The starting design is an antibody Fv directed at the molybdopterin synthase sulfur carrier subunit from Simkania. It sits across the target's N-terminal strands, with the third heavy-chain loop at the centre, the other heavy-chain loops reaching toward neighbouring helices, and the third light-chain loop beside the N-terminus.

Target: MIKQIHIIYYALLRQERGVPEETVEFEKNTVRELFNMLKALHSFRLSESQIKVAVNSKVATWDTLLSEGDSVIFIPPVAGG

Starting design: VH: QVQLQQSGPELVRPGASVKMSCKASGYTFTTYHIHWVKQRPGQALEWIGMIIFYDGKTTLNQKFRGKATLNVDKSSNTAYMQLSSLTSEDSAVYYCARLEIFRSYWGQGTTLTVSS VL: DIQMTQSPASLSASVGETVTITCRASENIDNVLTWYQQKQGKSPQLLVYNANKLAEGVPSRFSGSGSGTQFSLKINSLQPEDFGGYFCQHRENGLRTFGGGTKLEVK

Structure prediction before any mutation:
Amino acid sequence: MIKQIHIIYYALLRQERGVPEETVEFEKNTVRELFNMLKALHSFRLSESQIKVAVNSKVATWDTLLSEGDSVIFIPPVAGG
Amino acid sequence: QVQLQQSGPELVRPGASVKMSCKASGYTFTTYHIHWVKQRPGQALEWIGMIIFYDGKTTLNQKFRGKATLNVDKSSNTAYMQLSSLTSEDSAVYYCARLEIFRSYWGQGTTLTVSS
Amino acid sequence: DIQMTQSPASLSASVGETVTITCRASENIDNVLTWYQQKQGKSPQLLVYNANKLAEGVPSRFSGSGSGTQFSLKINSLQPEDFGGYFCQHRENGLRTFGGGTKLEVK
Repeated sequence: MIKQIHIIYYALLRQERGVPEETVEFEKNTVRELFNMLKALHSFRLSESQIKVAVNSKVATWDTLLSEGDSVIFIPPVAGG
Repeated sequence: QVQLQQSGPELVRPGASVKMSCKASGYTFTTYHIHWVKQRPGQALEWIGMIIFYDGKTTLNQKFRGKATLNVDKSSNTAYMQLSSLTSEDSAVYYCARLEIFRSYWGQGTTLTVSS
Repeated sequence: DIQMTQSPASLSASVGETVTITCRASENIDNVLTWYQQKQGKSPQLLVYNANKLAEGVPSRFSGSGSGTQFSLKINSLQPEDFGGYFCQHRENGLRTFGGGTKLEVK
């Protein structure tokens, strides 16, 4: 099921992507799958082991399932504040 | 800033086909999708479909299957829509748009007139 | 197949009045409801998202409300620039469905 996901980038990921936030149409299911797509498209250097994730302002895991309108935050080691 | 620049107005005869374009600028085009929307004079907006740039996958409104074909050219950051077997019912303004959750970007519209 | 029914289709009002436009979904859509404004001869612009959140730069005289199947857009103290078209929209599985629109005209 295709869903819109709001993405918020911090620190190095924000710099590499060039925008602080965006929306994507996303058909797969997990936060990991979302990040792998973004990493491939934008050549992010960090791996999931270096990044913490939150979904809808709550700490989440890489296996968290995403739903329509979910907000995902990627927090790398040098997170801005 | 994101901009969507659409091709100019088209005047065509019934039965013909037309291909219109939507060139995106402002940031990386490859992660975004482009929607197409029809609006006849004084009428409501009607969603045609969308295309995802990174894999070319399309989702169409069933009403437009066989009428509209969506394509992308990543190298030029341009989306295309072809309308086939034109009739007077196809006379409308056609918008391309980037529809996000909290913001939207729209082209200026392409006016299509189908006339004998 | 979710249908969006918008009312009224046409509305006349004076500057300074408060108006309410409604949108009804044929089934529960939670808060996944967007409002657009379209001025004469212009492209649509996003006004409200997630039923009640104002897009950036939208004046606070606009407010959205509702959830489930019944939604409203309220415009307090109409300004001259508020006249034009208003459309609700829902999205599901990549599909977009627009309401029939409301034309807001100066009395």

Binder residues are marked HC (heavy chain) or LC (light chain), and unmarked residues belong to the target. Numbering is sequential along each chain. All structures, and all gains, losses and neutral effects, are computational estimates rather than measurements. Each candidate is built from and compared with the template, the best design so far.

Predicted binding strength for HC T28N+K57R is lower than for the template. HC T28 only grazes R17, whereas HC K57 forms a salt bridge with E27. Arginine retains the positive charge, but the candidate cannot be placed reliably on the target, so the cause is unresolved.

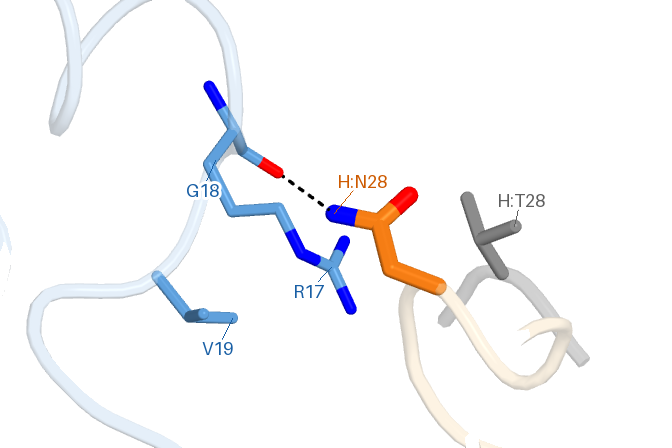
HC T28N near target R17, G18 and V19, with the old side chain gray, the new one orange and target residues blue. These views use one predicted model apiece and draw its polar contacts as dashes; a bond that most other predictions lack is treated as absent in the text.

For HC Y54D+R103N, the prediction is greatly reduced binding. In the template, HC Y54 rests against L41 and HC R103 hydrogen-bonds to the E21 backbone. No dependable pose emerges. A carboxylate would suit the nonpolar L41 poorly, although either substitution could be responsible.

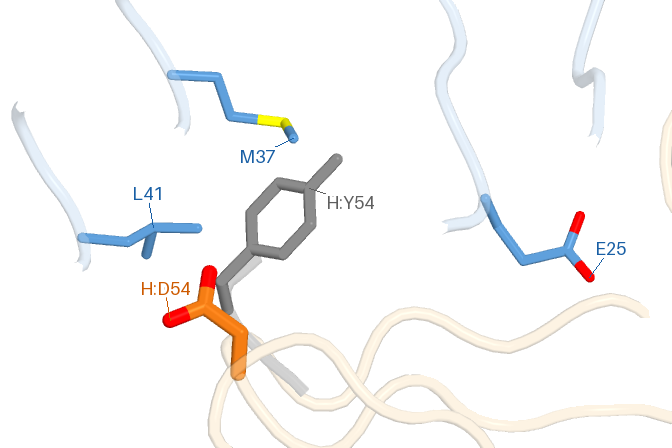
HC Y54D with target E25, M37 and L41.

As modelled, HC M50H+K57Y renders the binder far less sticky toward the target. HC M50 lies against I2 and E25, and histidine is more polar and less flexible. Tyrosine cannot reproduce the charge pairing of HC K57 with E27. Both are plausible costs, but the new geometry is uncertain.

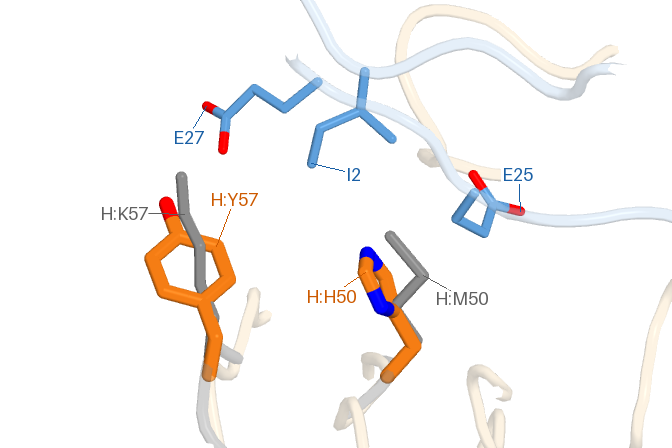
HC M50H+K57Y laid onto the template's pose, beside target I2, E25 and E27.

If we introduce HC Y54I + LC R91S, we expect much looser binding. The template's HC Y54 contacts L41, while LC R91 hydrogen-bonds to Q4 and forms a salt bridge with E68. Short, uncharged serine probably cannot span that site, though the candidate has no trustworthy pose to confirm this.

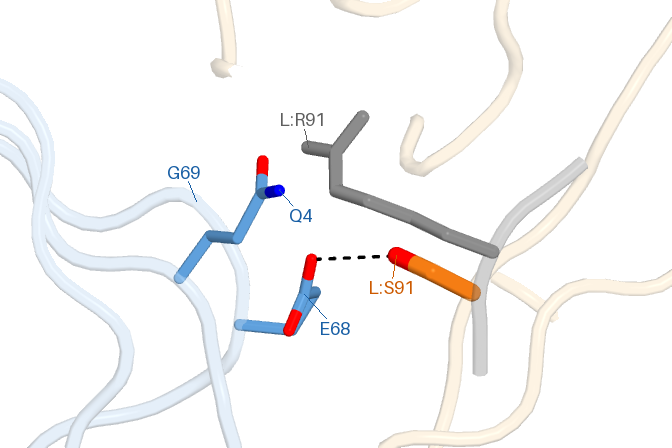
LC R91S with target Q4, E68 and G69.

The HC L99N + LC V32I change is predicted to hurt binding severely. HC L99 bonds to Q4 through its backbone, and LC V32 merely brushes E68. These contacts do not explain the loss, and the candidate's placement is unclear.

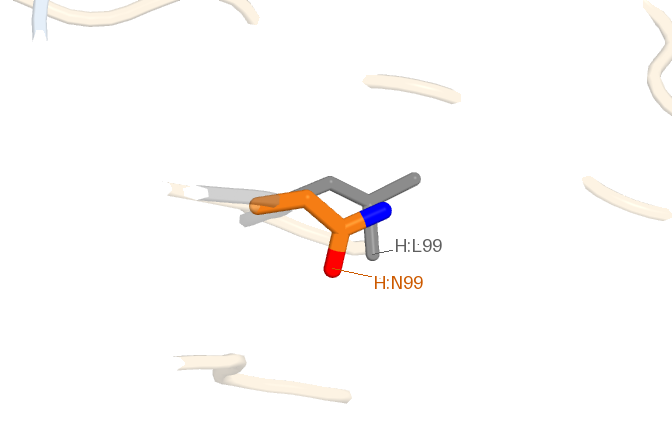
HC L99N laid onto the template's pose, with no target residue close enough to draw.

Computed binding strength for HC T31A+L99F is higher than for the template. Alanine gives up the hydrogen bond of HC T31 to R17 and its contact with H42, while HC F99 keeps the backbone bond to Q4. The gain is not evident from these contacts; phenylalanine may support the loop from within. Both substitutions are carried forward.

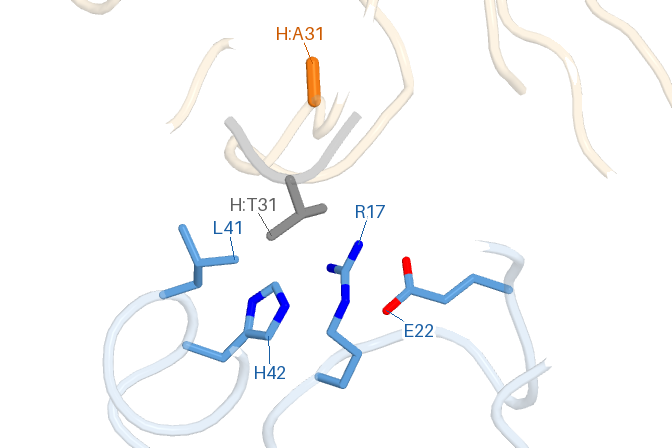
HC T31A with target R17, E22, L41 and H42.

For HC Y32R + LC G94Q, the prediction is sharply reduced binding. HC Y32 lies against E22 and hydrogen-bonds to it, and LC G94 pairs backbone to backbone with I2. The candidate yields no reliable complex. Losing the aromatic ring or glycine's conformational freedom could be to blame.

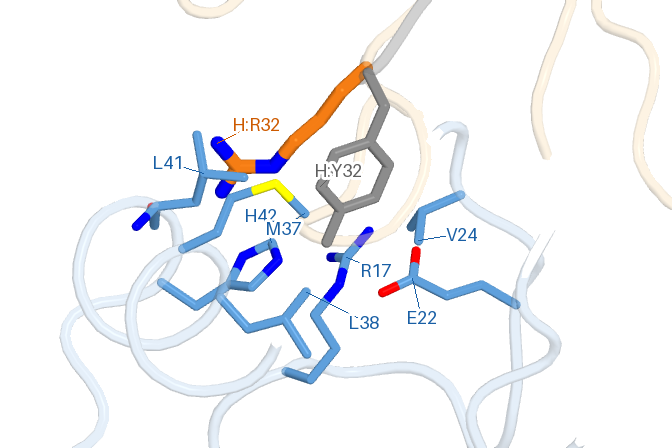
HC Y32R laid onto the template's pose, among target residues including R17, E22, V24 and L41.

In the model, HC Y27H+T28V leaves the binder about as sticky as before. Neither residue at HC position 27 makes lasting contact with the target. HC T28 hydrogen-bonds to R17 in this template, and valine does so through its backbone, suggesting that the hydroxyl is dispensable. The template is unchanged.

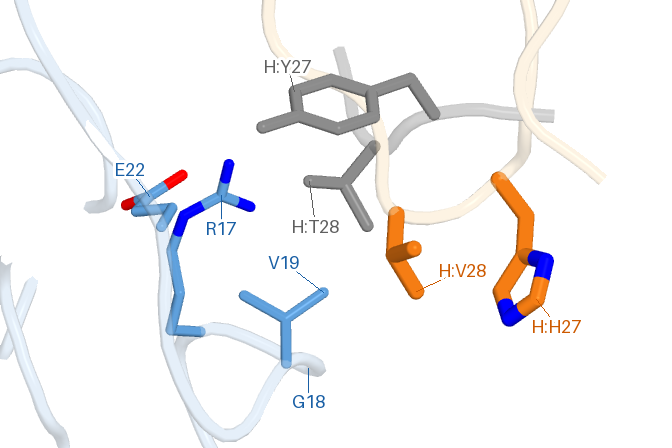
HC Y27H+T28V with target R17, G18, V19 and E22.

If we introduce HC H33T, we expect tighter binding. Threonine keeps histidine's contact with E25 and adds a backbone hydrogen bond to it, while HC R98 gains a salt bridge with the same glutamate. The smaller side chain may let E25 settle closer. This candidate becomes the template.

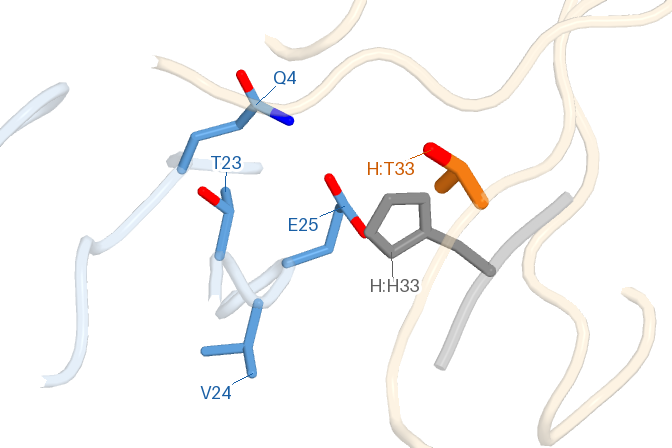
HC H33T with target Q4, T23, V24 and E25.

The HC F102A change is computed to hurt binding greatly. The phenyl ring covers H6, E21 and E22, whereas alanine holds no stable contact. The recently gained bonds to E25 also disappear, although LC R96 pairs with it instead. This single substitution suggests that the ring anchors the central loop.

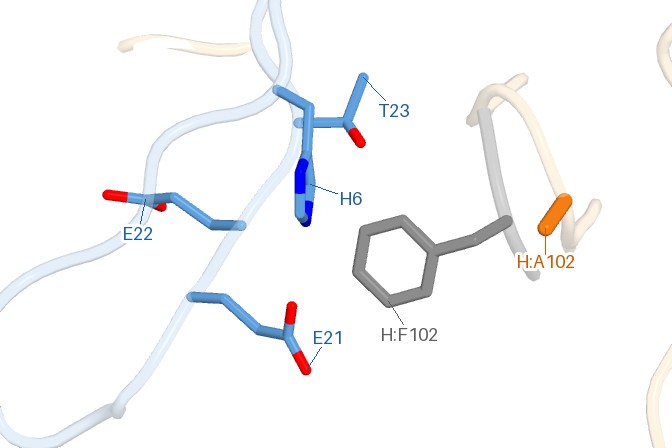
HC F102A with target H6, E21, E22 and T23.

Predicted binding strength for HC I52V+F102L is far lower than for the template. Valine loses the marginal contacts of HC I52 with I2 and E27. Leucine reaches H6 but not E21 or E22, and a new salt bridge from HC R103 to E21 does not compensate. Hydrophobicity alone appears insufficient to replace the flat ring.

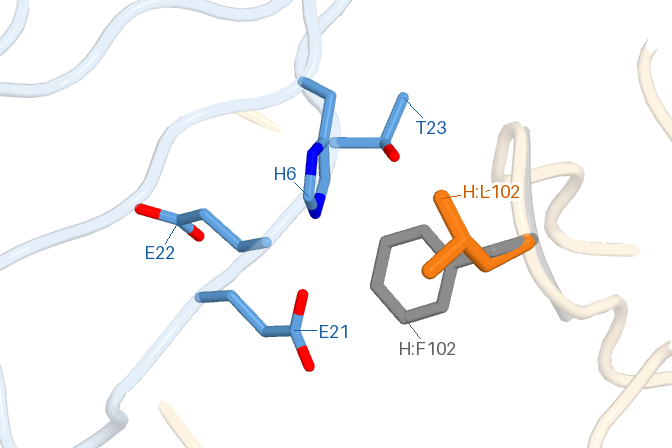
HC F102L with target H6, E21, E22 and T23.

For LC R91K+N93K, the prediction is strongly reduced binding. LC K91 preserves the hydrogen bond to Q4 and salt bridge with E68, but lacks arginine's close packing against both. LC K93 still touches M1 but loses the bond to the I2 backbone, and HC I101 loses its bond to T23. Shape seems to matter here as well as charge.

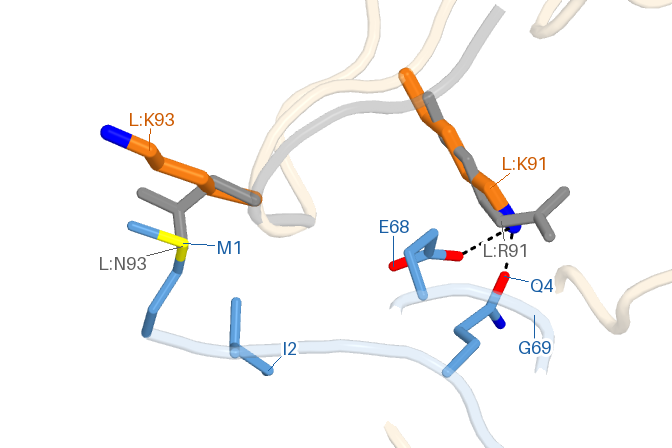
LC R91K+N93K with target M1, I2, Q4, E68 and G69.

As modelled, HC E100H+R103Y makes the binder much less sticky. HC E100 sits against T23, while HC R103 only skims E21 and E22 in this template. Two rings may crowd the central loop, but without a credible pose this remains conjecture.

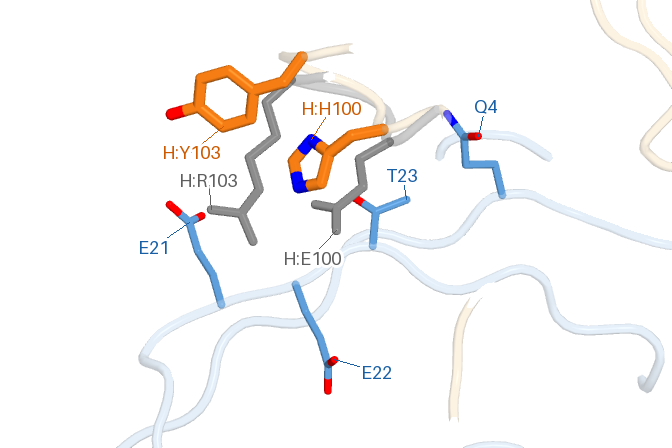
HC E100H+R103Y with target Q4, E21, E22 and T23.

If we introduce HC I101Q+F102Y, we expect looser binding. HC I101 nestles among Q4, I5, H6, T23 and G69; glutamine retains only the H6 contact and the backbone bond to T23. Tyrosine likewise keeps H6 but leaves E21 and E22. Added polarity may suit this snug site poorly, though the two effects cannot be separated.

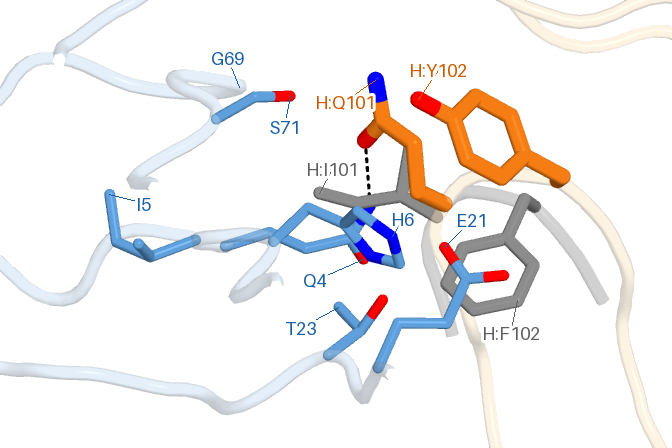
HC I101Q+F102Y among target residues including Q4, H6, E21, T23 and G69.

The LC N93Q change is predicted to hurt binding. Contact with M1 survives, but the hydrogen bond to the I2 backbone does not. The extra methylene probably carries the amide out of bonding position.

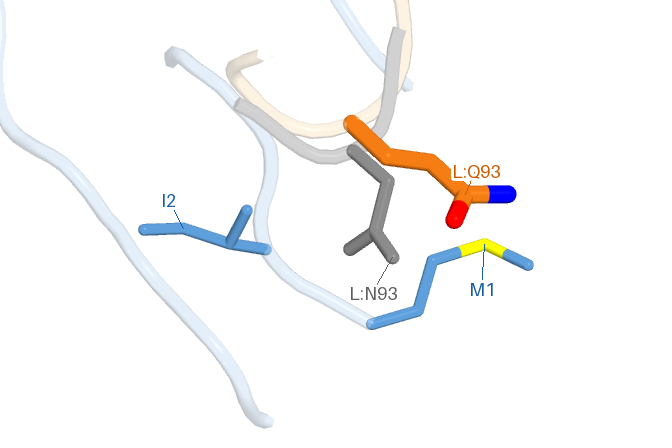
LC N93Q with target M1 and I2.

Computed binding strength for HC D55L + LC E92H is higher than for the template. Neither acidic residue engages the target steadily, whereas HC L55 lies against E25 and E27, and LC H92 against M1. HC I52 now contacts I2 and E25, and HC Y54 bonds to the E25 backbone, although the bonds from HC T33 and HC R98 to the target are lost. Added packing and less repulsion from target glutamates plausibly outweigh that cost. Both substitutions enter the template.

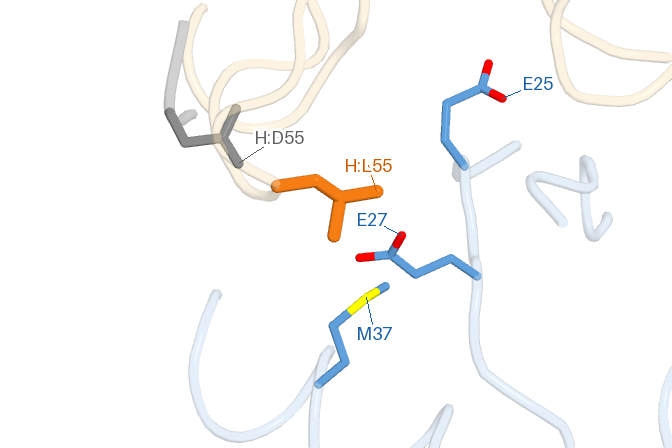
HC D55L with target E25, E27 and M37, the earlier binder laid onto the new pose.

For HC E100R, the prediction is greatly reduced binding. Glutamate hydrogen-bonds to both the backbone and side chain of T23. Arginine stays against T23 and gains a salt bridge with E21, but forfeits those bonds, and HC Y32 disengages from R17 and E22. The hydrogen-bond network appears to be worth more than the new charge pair.

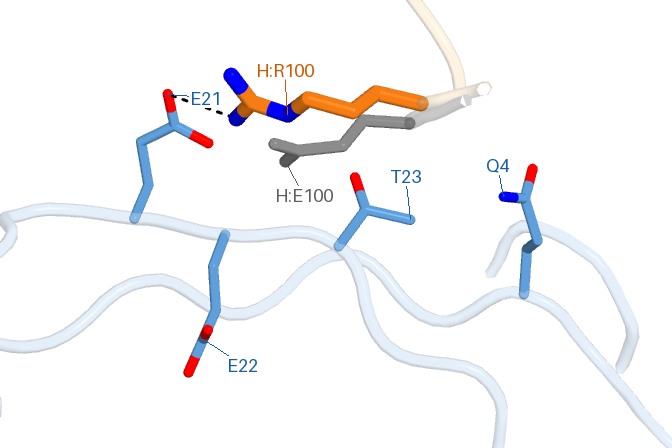
HC E100R with target Q4, E21, E22 and T23.

The best design overall carries HC T31A+H33T+D55L+L99F + LC E92H. It is predicted to bind far better than the starting design, and its interface is modelled with confidence.

Final design: VH: QVQLQQSGPELVRPGASVKMSCKASGYTFTAYTIHWVKQRPGQALEWIGMIIFYLGKTTLNQKFRGKATLNVDKSSNTAYMQLSSLTSEDSAVYYCARFEIFRSYWGQGTTLTVSS VL: DIQMTQSPASLSASVGETVTITCRASENIDNVLTWYQQKQGKSPQLLVYNANKLAEGVPSRFSGSGSGTQFSLKINSLQPEDFGGYFCQHRHNGLRTFGGGTKLEVK

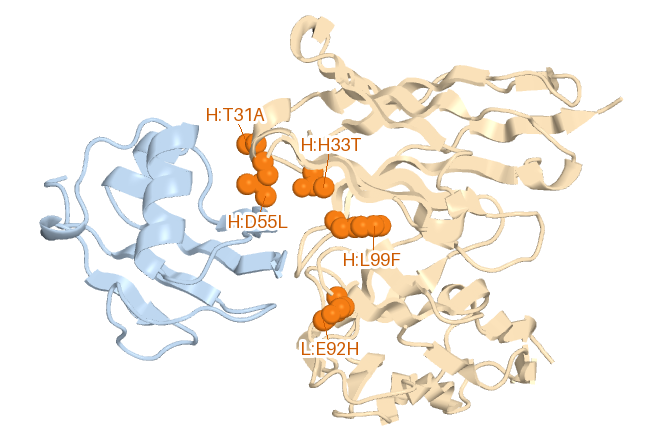
The final complex, with the target pale blue, the binder pale orange and the substituted side chains as orange spheres.

The predictions favor a binder whose central loop fits closely against the target's strands: a hydrogen-bond acceptor at HC E100 for T23, a branched nonpolar side chain at HC I101 between Q4, H6 and T23, and a phenyl ring at HC F102 over H6, E21 and E22. On one flank they favor arginine at LC R91 for Q4 and E68, and the short amide of LC N93 for the I2 backbone. On the other, the aromatic HC Y32 and HC Y54 reach the helices and the positive HC K57 meets E27, although these, like HC I101 and LC R91, are tested only in paired substitutions.

Around this core, the predictions favor a compact threonine at HC T33, the pairing of small HC A31 with aromatic HC F99, and packing residues in place of idle acids at HC L55 and LC H92. They argue against shrinking the central ring, making the packed positions more polar, lengthening a well-placed amide, or adding positive charge at the expense of existing hydrogen bonds merely because this face of the target is acidic.